Designing a minibinder against a type-4 uracil-DNA glycosylase

Target, a type-4 uracil-DNA glycosylase from the Terrabacteria group: MPKPHIPLEDIRAQVEACRKCPLADGRTQTVFGVGNPSARVLIVGEAPGKNEDLQGEPFVGKAGQYLNELLAIAGLAREHVFIANVLKCRPPGNRDPRPEEIELCTPYLREQTRTIDPEFIVTLGNFSTKFILKTEIGITRLHGTLQRAGKFKVFPIFHPAAAIYDGSKREALENDFATLGELLRASDAEKAAAPAAQVDSPATPAQPAEEAPAASQPAVEQSHLL

Starting binder: SLSEAIEKLSEEEKPKFYKLFFDVMDNEDNPEEVDYSHFLVDEDGNLRASKPGEWENLSPEEKKEQRKRMFELVRSGRYEIYYQIVDQ

This is the structural model for those sequences.
């Protein structure tokens, strides 16, 4: 490739020093993300909460603890994934971020995504899903289905915090993470059936769509993450 | 403030409002899929719990207006409400 990716630690240094927008004035610190810099699964939330702002890590509260349980359903641990938000700073007074603040901050997520180069991006909730997929289709239609943003597979889910007060969301999330686990295992099986191993099955098992769960909806396959 | 109104809700009402919050935001395209019956928003944007039977006594037009008011309240206070949920 003629374009080298920025090392993840260089992106971290840029985020930690960032004062591009007014959110820098109200934060305690930036929340860059946490996890495996070569993760197969990138988890994308919206923005840091109070505990994340104070601790400098995403998803450290009750919703984050539940996210860890959901990851286990998919056969993953927190250290196997990378967890990040679209925004790196907590908005002051819990106000909504302004569109220009979002525009200034989101290039960091693009660079993280390029450098980590995950197989799957898991989007948490309606905002992150619509942001990544550039779609007007809502999370109630998309959750638990395999989507695409450019070269990346995208797997939308309800925000884990929604399950705290809604058992139907808990059931949906647990089913969706079981589906993600199946997708990950199917990908592993495909990789293990490399060209030397595919002599006897040229058409059937080499089709990821046939081995992936049939949860796909009509999807907008567009991406600005490239 | 919206945070103050939420804090005045009873311990039984708060979980119902937090569920309503996610339901409203997740069903922008299908607002009629959401159960609004537990809360009302007055013309000034003030949130309160509904009284028994109050939602059912609303006309179809009043219910449509209430869904619109609730969407605007939740949308305009999204981060304020979200952080009450996740910062607990």
């Amino acid at each position: 490739m003629p374009k080298p990716h920025i090392p993840l630690e260089d992106i971290r240094a840029q985020v930690e020093a960032c004062r591009k927008c007014p959110l820098a004035d109200g934060r305690t610190q930036t929340v860059f993300g946490v996890g495996n810099p070569s993760a197969r699964v990138l988890i994308v939330g919206e923005a840091p909460g109070k505990n994340e702002d104070l601790q400098g890590e995403p998803f450290v509260g009750k919703a984050g603890q539940y996210l860890n349980e959901l990851l286990a359903i998919a056969g993953l641990a927190r250290e196997h994934v990378f967890i990040a938000n679209v925004l790196k700073c907590r908005p002051p007074g819990n106000r909504d971020p302004r569109p220009e603040e979002i525009e200034l901050c989101t290039p960091y997520l693009r660079e993280q995504t390029r450098t980590i180069d995950p197989e799957f991006i898991v989007t948490l909730g309606n905002f992150s899903t619509k942001f990544i997929l550039k779609t007007e289709i809502g999370i109630t239609r998309l959750h638990g289905t395999l989507q695409r943003a450019g070269k990346f597979k995208v797997f939308p889910i309800f925000h884990p915090a929604a399950a705290i007060y809604d058992g139907s969301k808990r059931e949906a999330l647990e089913n969706d993470f079981a589906t993600l686990g199946e997708l990950l295992r199917a990908s592993d099986a495909e990789k293990a059936a490399a060209p030397a191993a595919q002599v006897d099955s040229p058409a059937t098992p080499a089709q990821p769509a046939e081995e992936a769960p049939a949860a796909s909806q009509p999807a907008v396959e567009q991406s600005h993450l490239l | 403030s919206l945070s103050e109104a939420i804090e005045k809700l009873s311990e039984e009402e708060k979980p119902k409002f937090y569920k309503l919050f996610f339901d409203v935001m997740d069903n922008e395209d299908n607002p009629e899929e959401v159960d609004y019956s537990h809360f009302l928003v007055d013309e000034d944007g003030n949130l309160r719990a509904s009284k028994p039977g109050e939602w059912e006594n609303l006309s179809p037009e009043e219910k449509k207006e209430q869904r619109k008011r609730m969407f605007e309240l939740v949308r305009s206070g999204r981060y304020e409400i979200y952080y009450q949920i996740v910062d607990q």

All structures here are computer models, and every effect on binding is a prediction rather than a measurement.

1. What is the expected outcome of isoleucine in place of Val86, in the binder's third helix? Probably improved binding. Valine only grazes the target's Asn51 and Ala161, and isoleucine brushes Gly49, His159 and Ala161. The slightly longer hydrophobic side chain may fill the space better, though such light contacts explain little. This variant becomes the current lead.

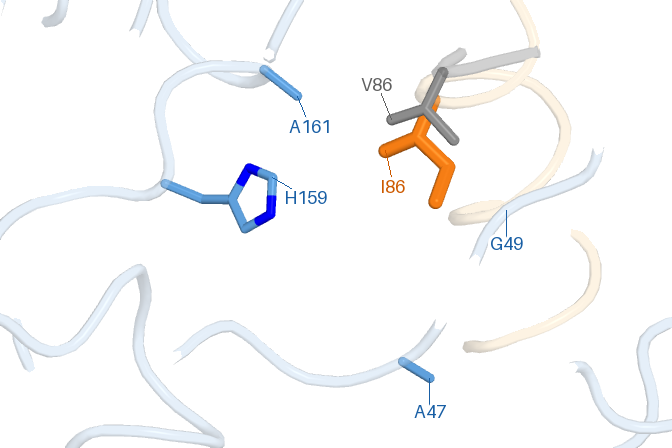
Isoleucine (orange) in place of Val86 (gray), with the target's Ala47, Gly49, His159 and Ala161 in blue. Dashes in these pictures mark polar contacts in a single prediction; the text goes by what most predictions agree on, which may be fewer bonds.

2. Could tyrosine in place of Arg78, in the same helix, weaken the interaction? Unlikely; it is predicted to strengthen it. Arginine forms a salt bridge with the target's Glu46, whereas tyrosine hydrogen-bonds to that residue and packs against it, so a positive charge seems unnecessary here. Farther off, the binder's Asp26 gains backbone hydrogen bonds with the target's Ile139 and Thr140, and the binder's Asn27 also bonds to Thr140. Tyr78 is carried forward.

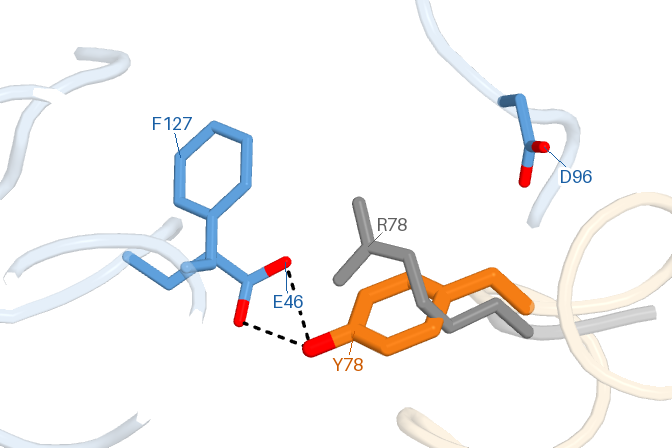
Tyrosine in place of Arg78, with the target's Glu46, Asp96 and Phe127.

3. Is phenylalanine in place of Tyr79, also in the third helix, a predicted gain, a loss or neutral? Neutral. Without the hydroxyl, the ring loses its hydrogen bond to the target's Glu46 and its packing on Glu46, Pro91 and Arg95. It stays against Ala47, Asp96 and Pro97 and reaches Phe127, as does the binder's Tyr78. The new packing plausibly offsets the losses. The current lead keeps Tyr79.

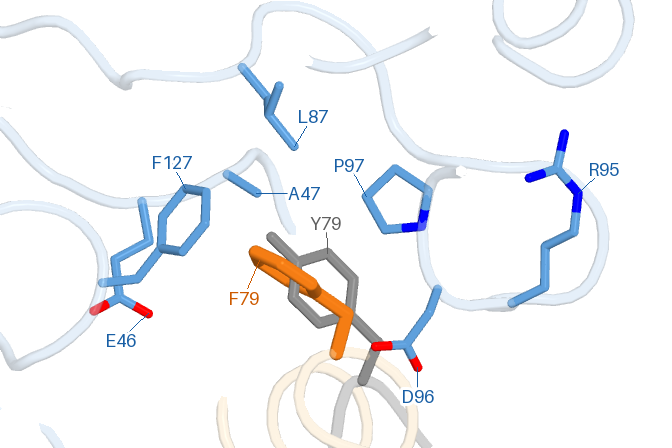
Phenylalanine in place of Tyr79, among target residues including Glu46, Ala47, Pro97 and Phe127.

4. Would histidine in place of Asp29, in a binder loop, together with glutamate in place of Asp87, in the third helix, be a step backward? Yes, predicted binding worsens greatly. Asp29 packs on the target's Ile137, bonds to the Gly138 backbone and pairs with Arg141; histidine trades all this for contacts with Glu136. Glu87 preserves aspartate's links to the target's Lys50 and Arg90. The binder's Asp26 also loses its backbone bonds. Suspicion falls on position 29, but neither substitution is tested alone, and neither is kept.

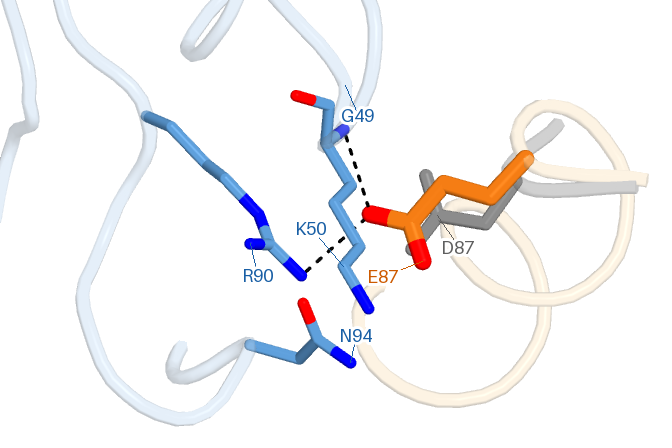
Glutamate in place of Asp87, with the target's Gly49, Lys50, Arg90 and Asn94.

5. What should we expect from asparagine in place of His38, in a binder loop? Probably unchanged binding. Neither side chain makes lasting contact with the target, so exchanging these polar residues presumably leaves the interface little to respond to. The current lead stands.

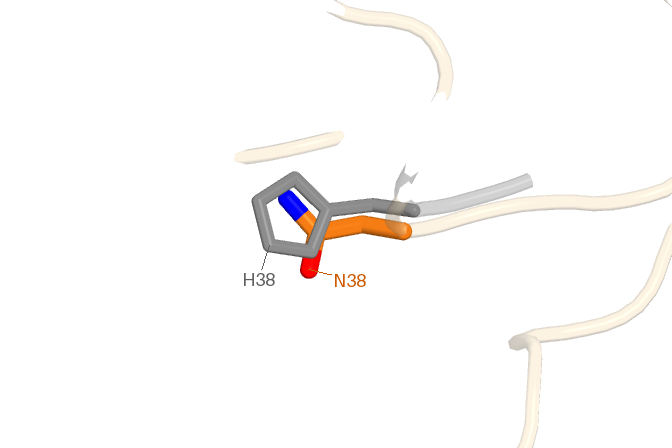
Asparagine in place of His38, with no target residue near enough to draw.

6. Could leucine in place of Phe22, in the binder's second helix, weaken the interaction? Yes, the model predicts a large loss. Phenylalanine lies against the target's Ala161 and Ala162, while leucine retains only Ala162. The binder's Asp26 also loses its backbone bonds and its packing on the target's Phe158. Small alanines leave room for a broad ring, which leucine apparently cannot replace despite being hydrophobic. Phe22 stays.

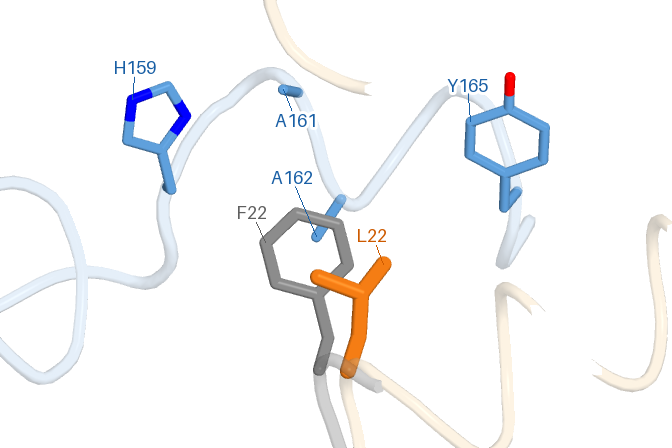
Leucine in place of Phe22, with the target's His159, Ala161, Ala162 and Tyr165.

7. Does glutamate in place of Tyr18, in the second helix, count as a gain, a loss or neutral? A large predicted loss. Both residues pack on the target's Tyr165, but a flexible, charged side chain is probably a poorer partner for that ring than another aromatic. The binder's Asp26 gains a salt bridge with the target's Lys169 yet loses its backbone bonds, and the binder's Asp87 ends up near the target's like-charged Glu52. Tyr18 is retained.

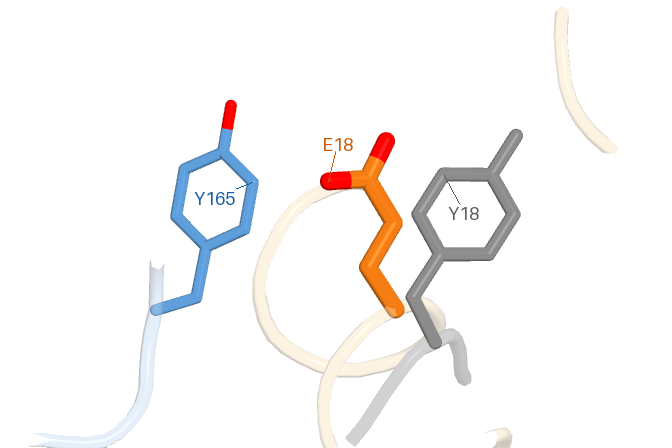
Glutamate in place of Tyr18, beside the target's Tyr165.

8. Would phenylalanine in place of Met25 and tryptophan in place of Asn27, both in the second helix, set the binder back? Yes, modeled binding is far worse. Phe25 keeps methionine's backbone hydrogen bond to the target's Asn126 and adds packing on His224. Trp27 still rests on the target's Thr140 but lacks asparagine's hydrogen bond to it, and the binder's Asp26, between them, loses its backbone bonds. The bulky rings may unseat this stretch, although their separate effects are unknown. Both are discarded.

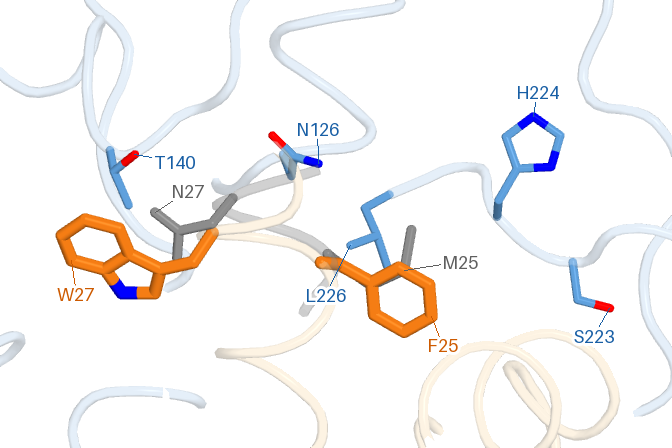
Phenylalanine in place of Met25 and tryptophan in place of Asn27, with target residues including Asn126, Thr140 and His224.

9. What is the likely effect of glutamate in place of Asp23 and leucine in place of Met25, again in the second helix? Sharply diminished predicted binding. Glu23 loses aspartate's salt bridge with the target's Lys169 while remaining close to the negative Asp166. Leu25 only skims the target's Asn126, without the backbone hydrogen bond that Met25 makes. The bonds from the binder's Asp26 and Asn27 to the target's Ile139–Thr140 stretch go too. Either substitution could be responsible, and the current lead is unchanged.

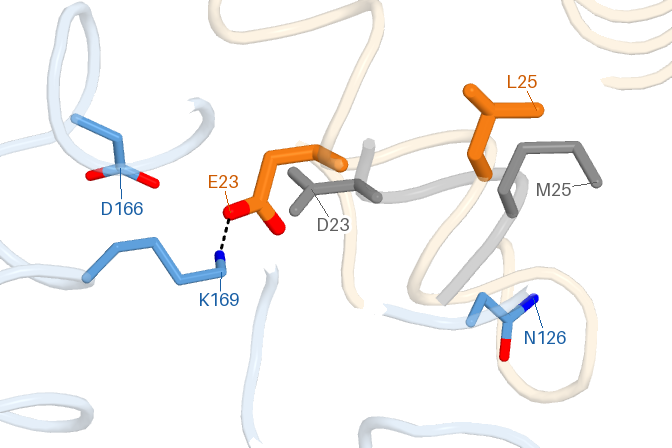
Glutamate in place of Asp23 and leucine in place of Met25, with the target's Asn126, Asp166 and Lys169.

10. Might lysine in place of Glu80, in the third helix, weaken the interaction? Unlikely; it is expected to stay similar. The backbone hydrogen bond with the target's Asn94 survives the charge reversal. Lysine adds packing on Asn94 and a bond to the Gly93 backbone, with no evident benefit, which suggests that this side chain matters little. Glu80 remains.

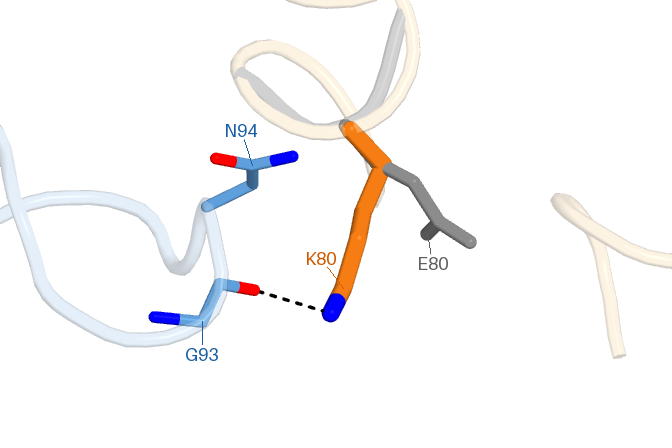
Lysine in place of Glu80, with the target's Gly93 and Asn94.

11. How does leucine in place of Asn30, in the loop after the second helix, rate: gain, loss or neutral? A loss, and predicted to be a large one. Asparagine hardly reaches the target's Arg141, and leucine makes no steady contact, so the effect is probably indirect. The binder's Glu28 gives up its salt bridge with the target's Lys130 and moves to Ile137 and Gly138, while the binder's Asn27 and Asp29 lose packing. Asn30 may help shape the loop, and it is kept.

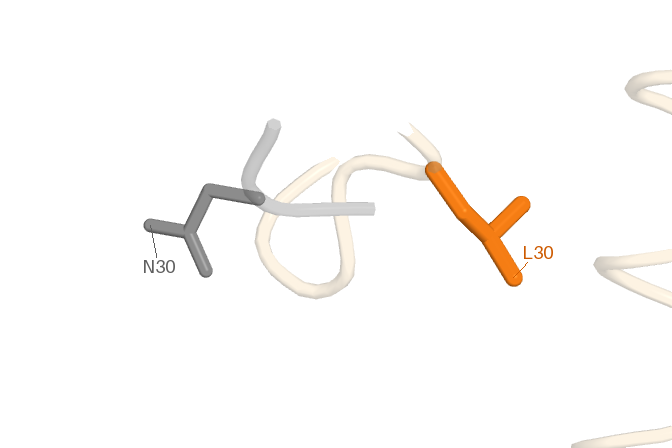
Leucine in place of Asn30, with the old binder overlaid on the new pose and no target residue close enough to show.

12. Would tyrosine in place of Gln88, the binder's last residue, be a step backward? Yes, a long one in the prediction. Glutamine hydrogen-bonds to the target's Tyr165, whereas tyrosine makes only glancing contact with Tyr165 and Lys62. The ring seems to find no useful packing to replace that bond. The distant backbone bonds of the binder's Asp26 also disappear, for no obvious reason. Gln88 stays.

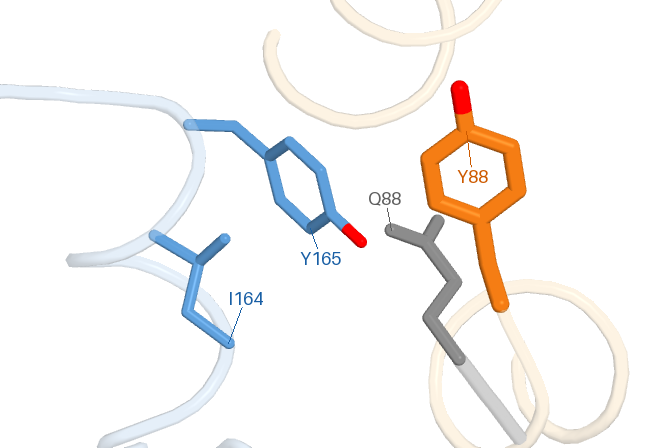
Tyrosine in place of Gln88, with the target's Ile164 and Tyr165.

13. What outcome is expected for asparagine in place of Asp87, in the third helix? Probably much weaker binding. The amide keeps aspartate's contacts with the target's Lys50 and adds Asn51, but being neutral it cannot keep the salt bridge with Arg90. The binder's Asp26 again loses its backbone bonds. Charge may well matter here, though the earlier glutamate variant, with its second substitution, cannot confirm it. Asp87 is retained.

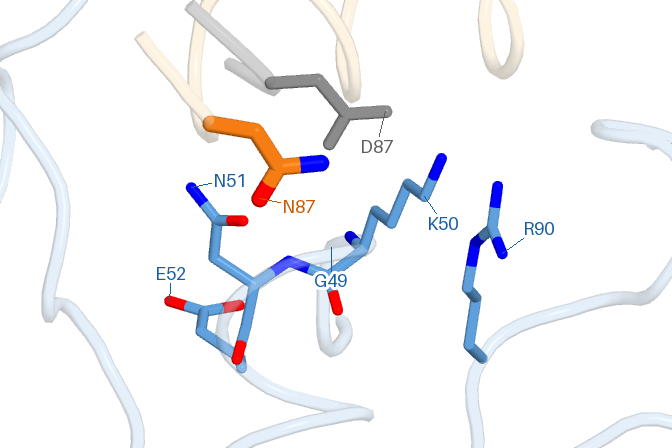
Asparagine in place of Asp87, with target residues including Lys50, Asn51 and Arg90.

14. Could tyrosine in place of the binder's Asn30 weaken the interaction? Yes, it is predicted to weaken it greatly. Like leucine, tyrosine finds no lasting target contact, even asparagine's faint one with Arg141. Once more the binder's Glu28 parts from the target's Lys130, and the binder's Asn27 and Asp29 lose their packing on Thr140 and Ile137. The same pattern from different side chains suggests that the loop depends on asparagine's small, polar form. The current lead stands.

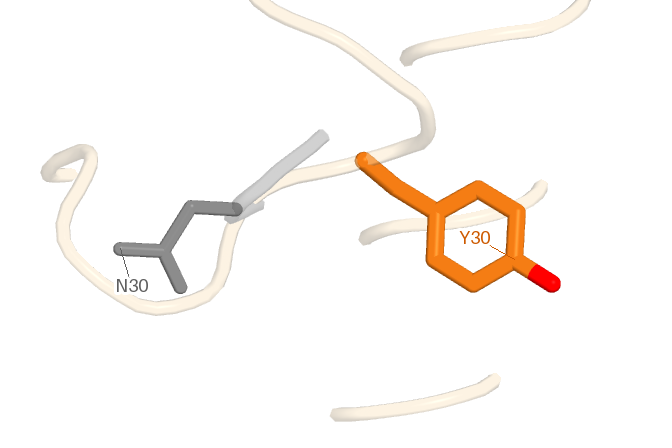
Tyrosine in place of Asn30, with the old binder superimposed on the new pose and no target residue within drawing range.

15. Is phenylalanine in place of Tyr79, combined with leucine in place of Tyr83 one helical turn later, a gain, a loss or neutral? A predicted gain. Phe79 gives up the hydrogen bond to the target's Glu46 but still packs there, and now reaches Leu87 and Phe127. Tyr83 bonds to the target's Pro48 backbone and touches Pro48, Gly49, Arg90, Pro91 and Asn94; leucine sits more compactly on Ala47, Pro91 and Asn94. The binder's Tyr78 gains hydrogen bonds with the target's Asp96 and Phe127. Since Phe79 alone was neutral, Leu83 appears to make the difference, by itself or by letting the ring settle. Both enter the current lead.

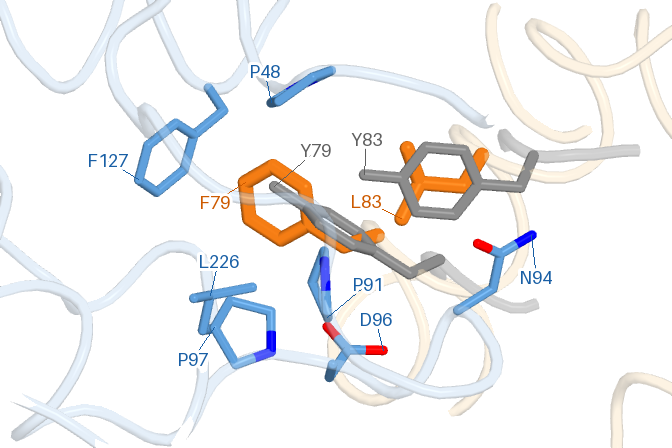
Phenylalanine in place of Tyr79 and leucine in place of Tyr83, with target residues including Pro48, Pro91, Asn94 and Phe127.

16. Would leucine in place of the binder's terminal Gln88 be a step backward? Yes, predicted binding worsens. In the current lead, glutamine only brushes the target's Lys62 and Tyr165, and leucine does the same, so local contacts do not explain the result. Elsewhere, the binder's Met25 stops packing on the target's Asn126, and the binder's Asp26 loses its backbone bonds. Gln88 is kept.

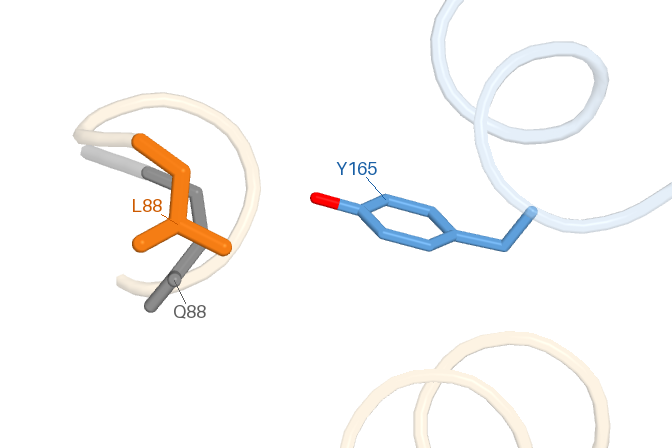
Leucine in place of Gln88, beside the target's Tyr165.

The best design is variant 15, which carries Tyr78, Phe79, Leu83 and Ile86. It is predicted to bind far better than the starting binder, and its interface is modeled with confidence.

Its sequence: SLSEAIEKLSEEEKPKFYKLFFDVMDNEDNPEEVDYSHFLVDEDGNLRASKPGEWENLSPEEKKEQRKRMFELVRSGYFEIYLQIIDQ

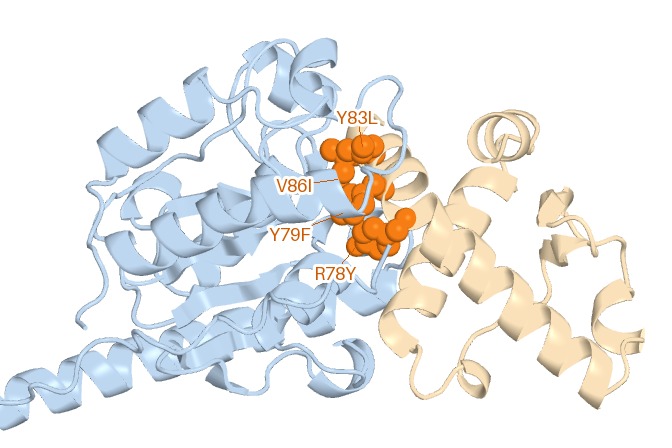
The whole final complex, with the target pale blue, the binder pale orange and the side chains that differ from the start as orange spheres.

For the binder's third helix, the predictions favor close packing on the target's surface around Glu46, Ala47, Pro91, Pro97 and Phe127. That means tyrosine at 78, which also hydrogen-bonds to Glu46, and phenylalanine at 79 paired with the smaller leucine at 83. They also favor isoleucine at 86 and aspartate at 87, facing the target's Arg90. The binder's Tyr82, never varied, holds the target's His159.

In the second helix they favor aromatic rings at 18 and 22, against the target's Tyr165 and its Ala161 and Ala162. The binder's Asp26 backbone should stay paired with the target's Ile139 and Thr140, a link missing from most variants that fare worse. Around it, the models support keeping Asp23, Asn27, Glu28 and Asp29, which meet the target's Lys169, Thr140, Lys130 and Arg141 respectively, along with Met25 at Asn126, though none was changed alone.

The predictions argue against trading the rings at 18 and 22 for glutamate and leucine, neutralizing Asp87, or putting larger or more hydrophobic residues in place of Asn30 or Gln88, even though those last positions hardly touch the target. Positions 38 and 80 tolerate the substitutions tried.